Target, an unannotated protein from an Actinomycetota bacterium (possibly a single domain of it): MIDACPSSSTDSVWVSGDGNTDEGIISTTSGFFCTFAEVGSHVSTGDLLGEVIDAEGLLCESVYAPSSGIVMLMRRATRVLVGDTLAIIASQL

Starting design, an 86-residue minibinder: PSKRQMEEFRLLFEEFMREVIEDLKDEEDAEDARILLEILSKKMKKGNVNALKTSMMVTDYYAGQSKSKRIKRLARRLRRLYKRMQ

The site centred on nonpolar strand residues of the target, Met72, Leu73 and Ile88, with loops contributing Asp22, Glu23, Val39, Arg76, Thr85, Gln92 and Leu93. The binder's second helix directed acidic side chains at Arg76 and lay against Val39, Met72 and Leu93, while its third helix reached across Gln92, Asp22 and the strands. Nothing was measured: all structures and effects on binding were computed. Each trial made one replacement in the best design so far.

Trial 1 put tryptophan in place of Asp32 and likely gave a poorer binder than the starting design. This aspartate in the second helix had rested on target Val39 and formed a salt bridge with target Arg76, although it also sat near the like charge of target Glu38. The variant could not be placed reliably on the target. Losing the salt bridge and adding a bulky ring probably outweighed any relief from repulsion.

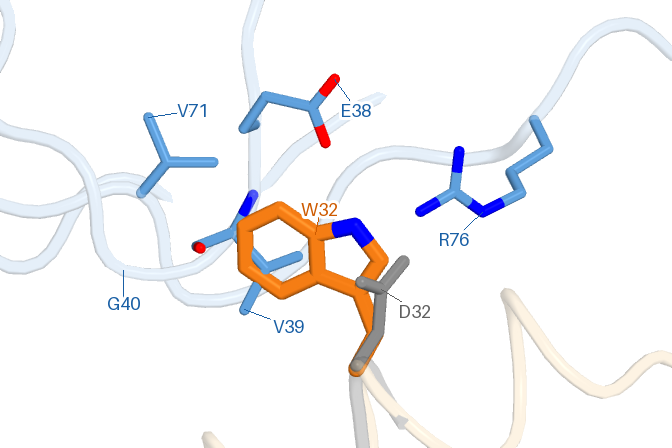
Tryptophan (orange) in place of binder Asp32 (gray), laid onto the earlier design's pose, with target residues including Glu38, Val39 and Arg76 in blue. Dashes in these pictures mark polar contacts in a single prediction; the text goes by what most predictions agree on, which may be fewer bonds.

In trial 2, with leucine in place of Lys43, the modelled complex showed impaired binding. The lysine, in the second helix, had leaned against target Leu93, and without it the binding arrangement became uncertain. Leucine would seem to suit a nonpolar partner, so the lysine's reach or charge may have mattered.

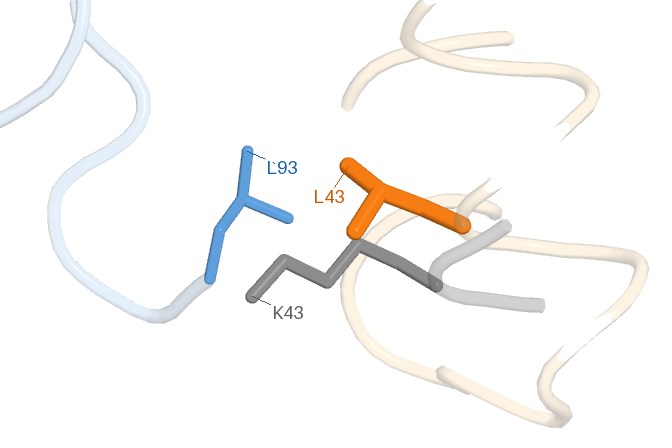
Leucine in place of binder Lys43, beside target Leu93.

As for trial 3, tryptophan in place of Tyr61, predicted binding stayed about where it was. From the third helix, the larger ring kept the tyrosine's contacts with target Leu73 and Thr85 and reached target Arg75, while binder Val58 also met Leu73. The extra contact brought no evident benefit, and tyrosine stayed.

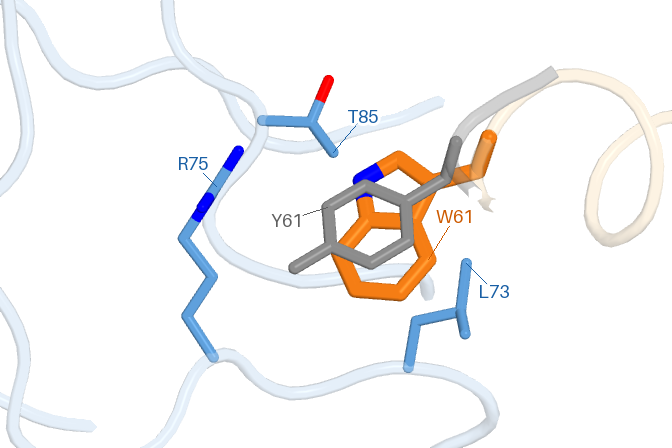
Tryptophan in place of binder Tyr61, with target Leu73, Arg75 and Thr85.

Asparagine in place of Thr54, in trial 4, likely disfavored complex formation. This threonine in the third helix had hydrogen-bonded to target Asp22 and nestled against target Met72. No dependable complex emerged for the variant. Asparagine can also form hydrogen bonds, but its longer, more polar side chain perhaps fitted poorly beside the methionine.

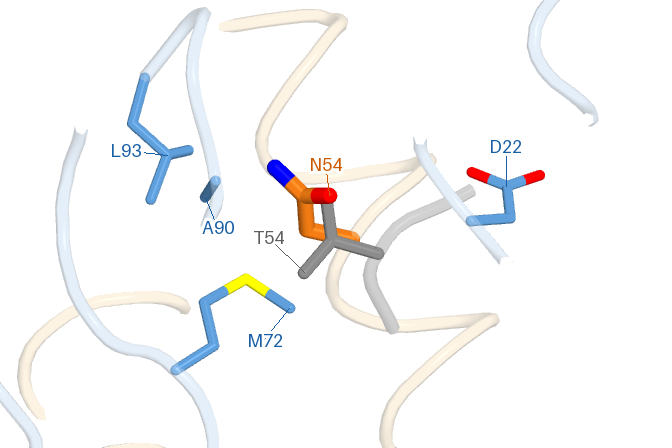
Asparagine in place of binder Thr54, with target Asp22, Met72, Ala90 and Leu93.

In trial 5, alanine in place of Ser55 was expected to improve binding greatly. Neither residue made a lasting contact with the target, although the neighbouring binder Thr54 now touched target Ala90. Alanine favors helices more than serine does, so it may have steadied the third helix and helped seat that neighbour. Ala55 was carried forward.

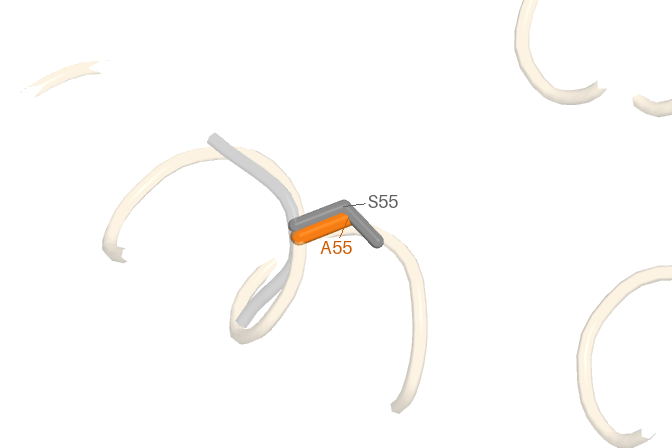
Alanine in place of binder Ser55, with no target residue near enough to be drawn.

The trial 6 variant, with valine in place of Glu28, had a predicted affinity similar to that of the best design so far. Valine kept this second-helix position against target Arg76 but gave up the salt bridge. Other acidic binder residues nearby, notably Asp32, may have been enough to satisfy the arginine. Glu28 stayed.

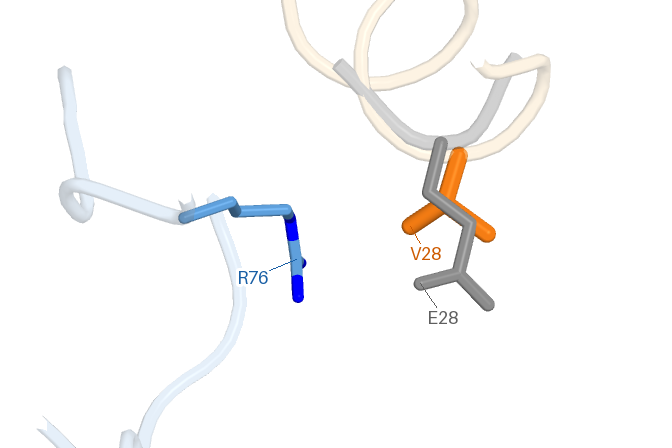
Valine in place of binder Glu28, beside target Arg76.

Trial 7 put phenylalanine in place of Tyr61 and likely gave a poorer binder. The ring still lay on target Leu73 and Thr85 and also reached target Arg75, so the contacts did not explain the loss. Tyrosine and the tolerated tryptophan both carry a polar group that phenylalanine lacks, which may have been useful here.

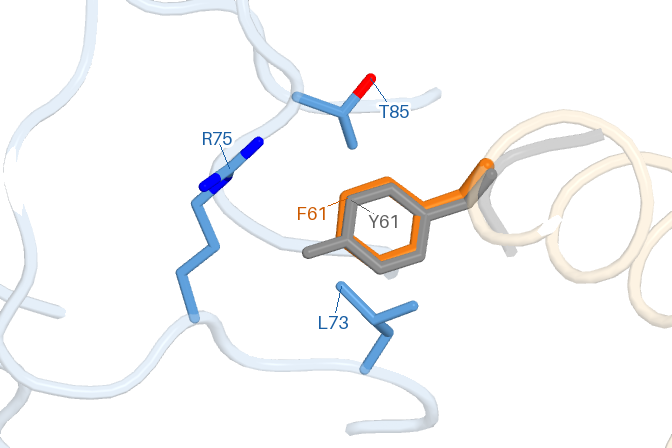
Phenylalanine in place of binder Tyr61, with target Leu73, Arg75 and Thr85.

In trial 8, with arginine in place of Lys43, the modelled complex showed severely impaired binding. Where lysine had lain along target Leu93, arginine left the binder without a well-defined position. Keeping the positive charge was therefore not enough. Together with the leucine result, this suggested a preference for lysine's slender, unbranched chain.

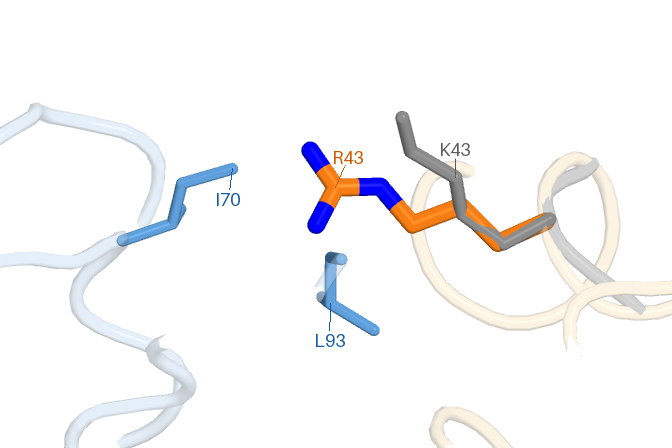
Arginine in place of binder Lys43, laid onto the earlier design's pose, with target Ile70 and Leu93.

When it came to glycine in place of Asn48, in trial 9, predicted binding got much worse. The asparagine sat in the loop before the third helix and had only grazed target Gln92 and Leu93, yet the variant had no trustworthy bound arrangement. Such light contacts hardly explained this; glycine may have loosened the loop that positioned the two binding helices.

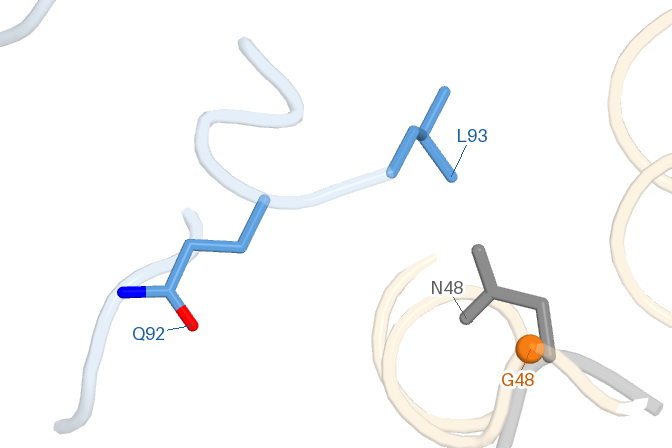
Glycine in place of binder Asn48, with target Gln92 and Leu93.

Tyrosine in place of Lys53, in trial 10, likely disfavored complex formation strongly. The lysine, in the third helix, had just brushed target Asn20 and Asp22. With tyrosine, the binder's placement became unclear. A flexible, positive side chain presumably suited this acidic stretch of the target better than a large neutral ring.

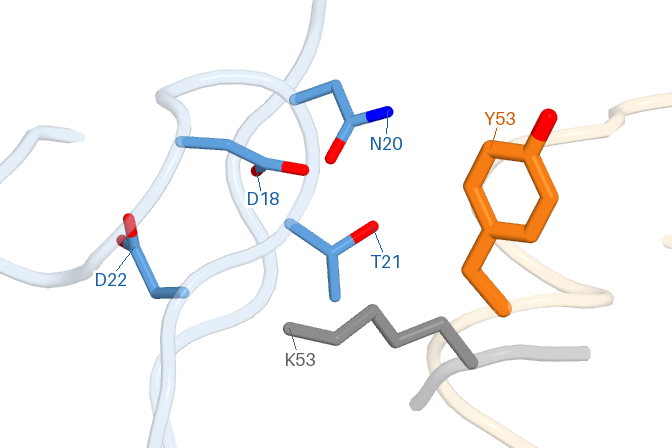
Tyrosine in place of binder Lys53, with target Asp18, Asn20, Thr21 and Asp22.

In trial 11, glutamate in place of Asp32 was expected to weaken binding greatly. Aspartate had touched target Val39 and paired with target Arg76, whereas glutamate yielded no convincing complex. The charge was unchanged and the chain only one methylene longer, which suggested that the salt bridge depended on close geometric fit.

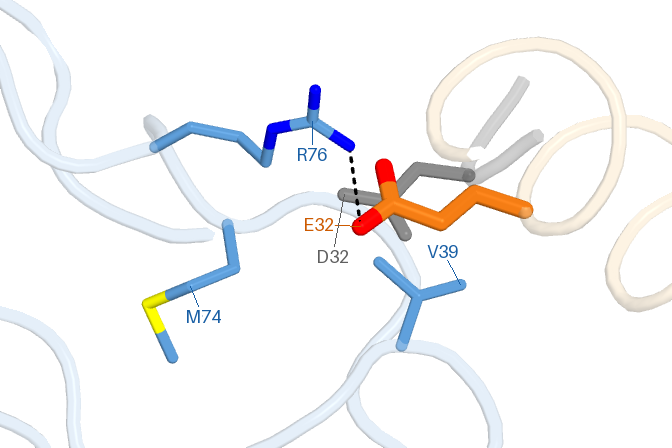
Glutamate in place of binder Asp32, with target Val39, Met74 and Arg76.

The trial 12 variant, with serine in place of Thr54, had lower predicted affinity. Serine kept the hydrogen bond to target Asp22 and added backbone hydrogen bonding, and binder Leu36 gained contact with target Val39. However, position 54 lost its packing against target Met72 and Ala90. Threonine's methyl group appeared to be worth more than those gains.

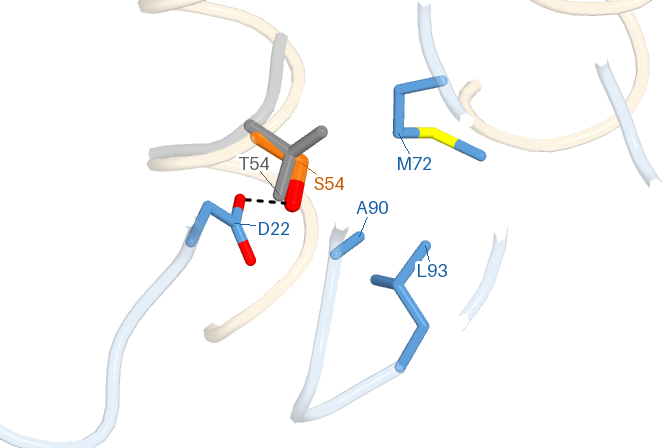
Serine in place of binder Thr54, with target Asp22, Met72, Ala90 and Leu93.

Trial 13 put serine in place of Asn50 and likely gave a better binder than the best design so far. Both residues, early in the third helix, rested against target Gln92. The gain appeared a turn along the helix, where binder Lys53 now formed a salt bridge with target Asp22. The smaller side chain may have let the helix settle so that the charges could meet. Ser50 was carried forward with Ala55.

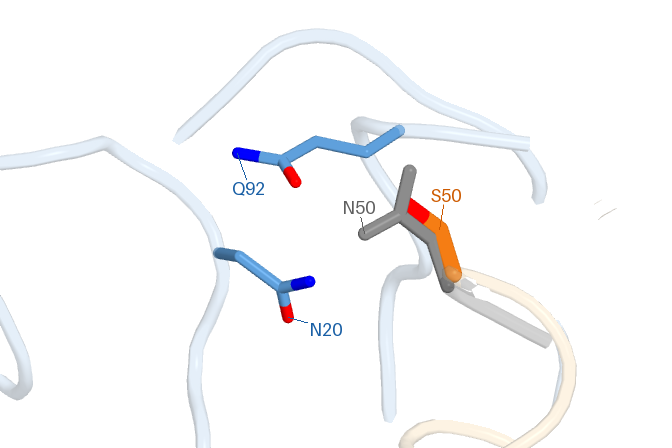
Serine in place of binder Asn50, with target Asn20 and Gln92.

In trial 14, with isoleucine in place of Thr54, the modelled complex showed badly impaired binding. By then the threonine lay against target Met72 and Ala90 without its earlier hydrogen bond, yet the more hydrophobic isoleucine could not be seated with any certainty. With asparagine and serine also disfavored, the space seemed closely matched to threonine's size and shape.

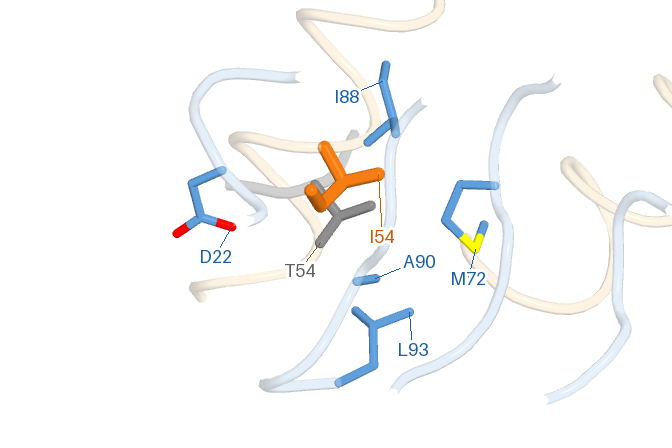
Isoleucine in place of binder Thr54, with target Asp22, Met72, Ile88, Ala90 and Leu93.

As for trial 15, leucine in place of Val58, predicted binding got far worse. This valine in the third helix had made only glancing contact with target Ile88, and lengthening it left the complex poorly defined. Leucine may have crowded the target strands or the binder's own core; a light contact did not necessarily mean spare room.

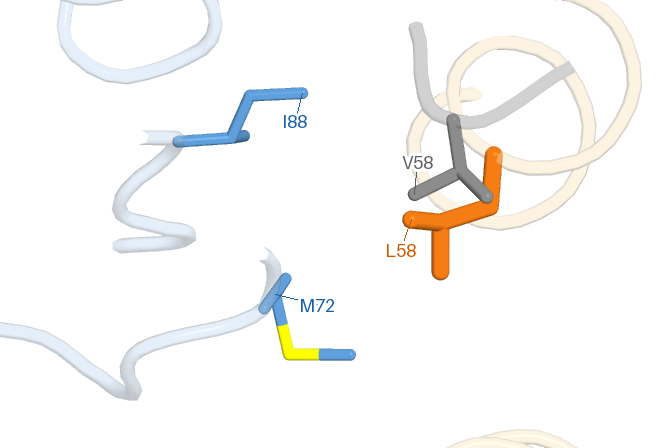
Leucine in place of binder Val58, with target Met72 and Ile88.

In trial 16, glutamate in place of Asp32, now in the design carrying Ser50, was again expected to weaken binding greatly. Aspartate had lain against target Val39 and Arg76, forming a salt bridge with the latter, and glutamate once more gave no reliable arrangement. The repeat strengthened the inference that side-chain length mattered here.

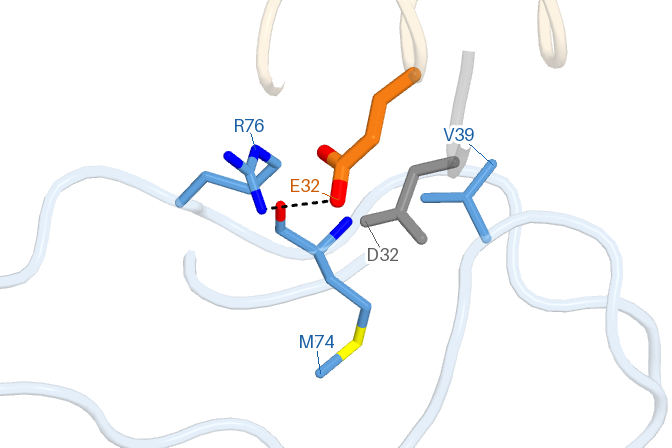
Glutamate in place of binder Asp32, with target Val39, Met74 and Arg76.

The trial 17 variant, with serine in place of Leu36, had higher predicted affinity. This leucine in the second helix had packed against target Val39 and Met72 at the start, but by now only skimmed them. Serine instead hydrogen-bonded to the backbone of target Met72. A strand can offer polar backbone groups even where its side chains are greasy, and satisfying one probably counted for more than loose packing. Ser36 was carried forward.

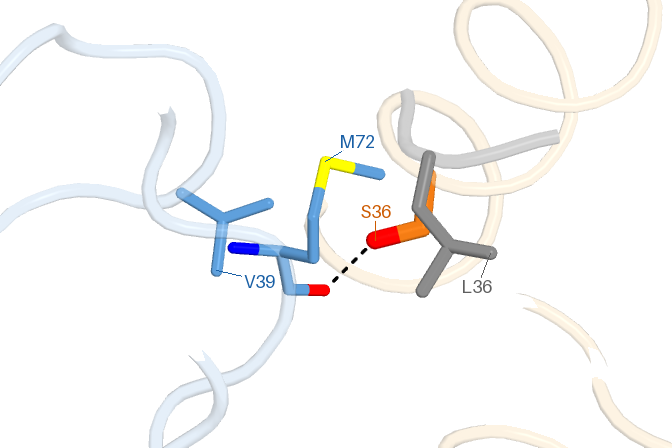
Serine in place of binder Leu36, with target Val39 and Met72.

For tyrosine in place of Ile39, in trial 18, computed affinity was lower than for the best design so far. In the second helix, the ring kept isoleucine's contact with target Met72 and reached target Ile70, and binder Asp29 gained a salt bridge with target Arg76. But binder Leu40 and Lys43 came away from target Leu93, and binder Ser50 from target Gln92. The ring may have pushed the target's C-terminal end aside.

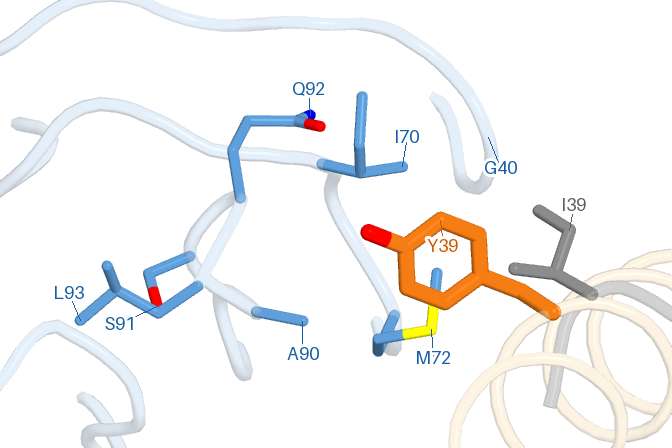
Tyrosine in place of binder Ile39, with target residues including Ile70, Met72, Gln92 and Leu93.

Trial 19 put aspartate in place of Glu28 and gave a binder likely on par with the best design so far. The shorter acid still touched target Arg76 but no longer formed the salt bridge. As with valine, that pairing seemed dispensable, and the replacement was not kept.

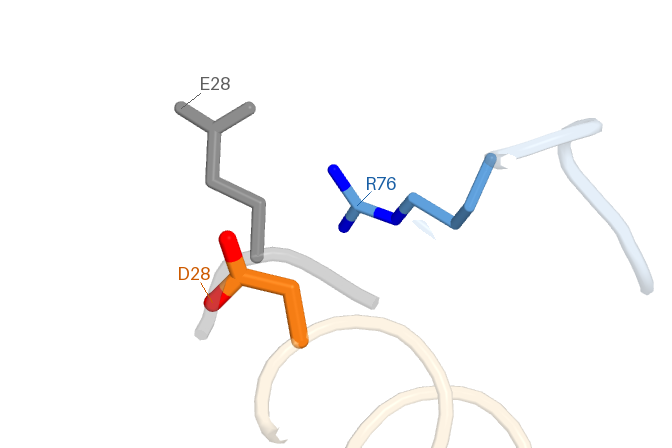
Aspartate in place of binder Glu28, beside target Arg76.

The overall best design, predicted to bind far better than the start: PSKRQMEEFRLLFEEFMREVIEDLKDEEDAEDARISLEILSKKMKKGNVSALKTAMMVTDYYAGQSKSKRIKRLARRLRRLYKRMQ

It came from trial 17 and carried serine in place of Leu36, serine in place of Asn50 and alanine in place of Ser55. Its interface was modelled with confidence.

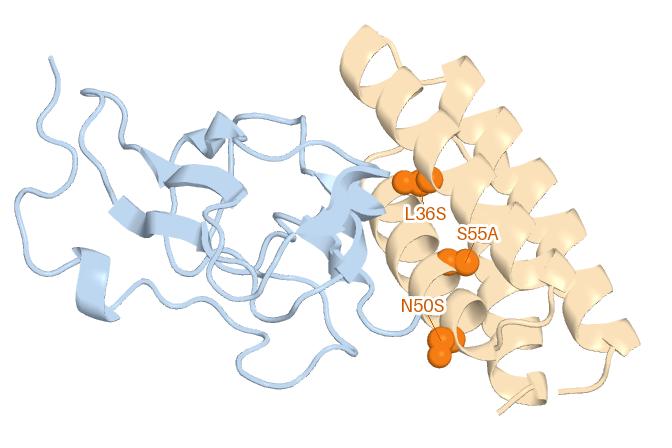
The whole final complex, with the target pale blue, the binder pale orange and the side chains that differ from the start as orange spheres.

On the binder's second helix, the predictions favored a short acid, Asp32, facing target Arg76; a small hydroxyl side chain, Ser36, at the backbone of target Met72; compact, nonpolar Ile39 against that methionine; and slender Lys43 along target Leu93. Binder position 28 tolerated the loss of its salt bridge.

On the third helix, they favored small Ser50 beside target Gln92, positive Lys53 by target Asp22, closely fitting Thr54 against target Met72 and Ala90, and helix-forming Ala55 next to that threonine. At binder position 61, tyrosine or tryptophan suited target Leu73, Arg75 and Thr85. Binder Asp29, Ile35, Leu40, Met57 and Tyr62 also lined the modelled interface but were never varied.

The predictions disfavored added bulk at binder positions 32, 39, 53, 54 and 58, glycine at loop position 48, and leucine at 43. They also went against several seemingly mild replacements: glutamate at 32, arginine at 43, serine at 54 and phenylalanine at 61. Every predicted gain came from a smaller side chain, suggesting that this target preferred closely seated helices and well-placed polar groups to extra hydrophobic bulk.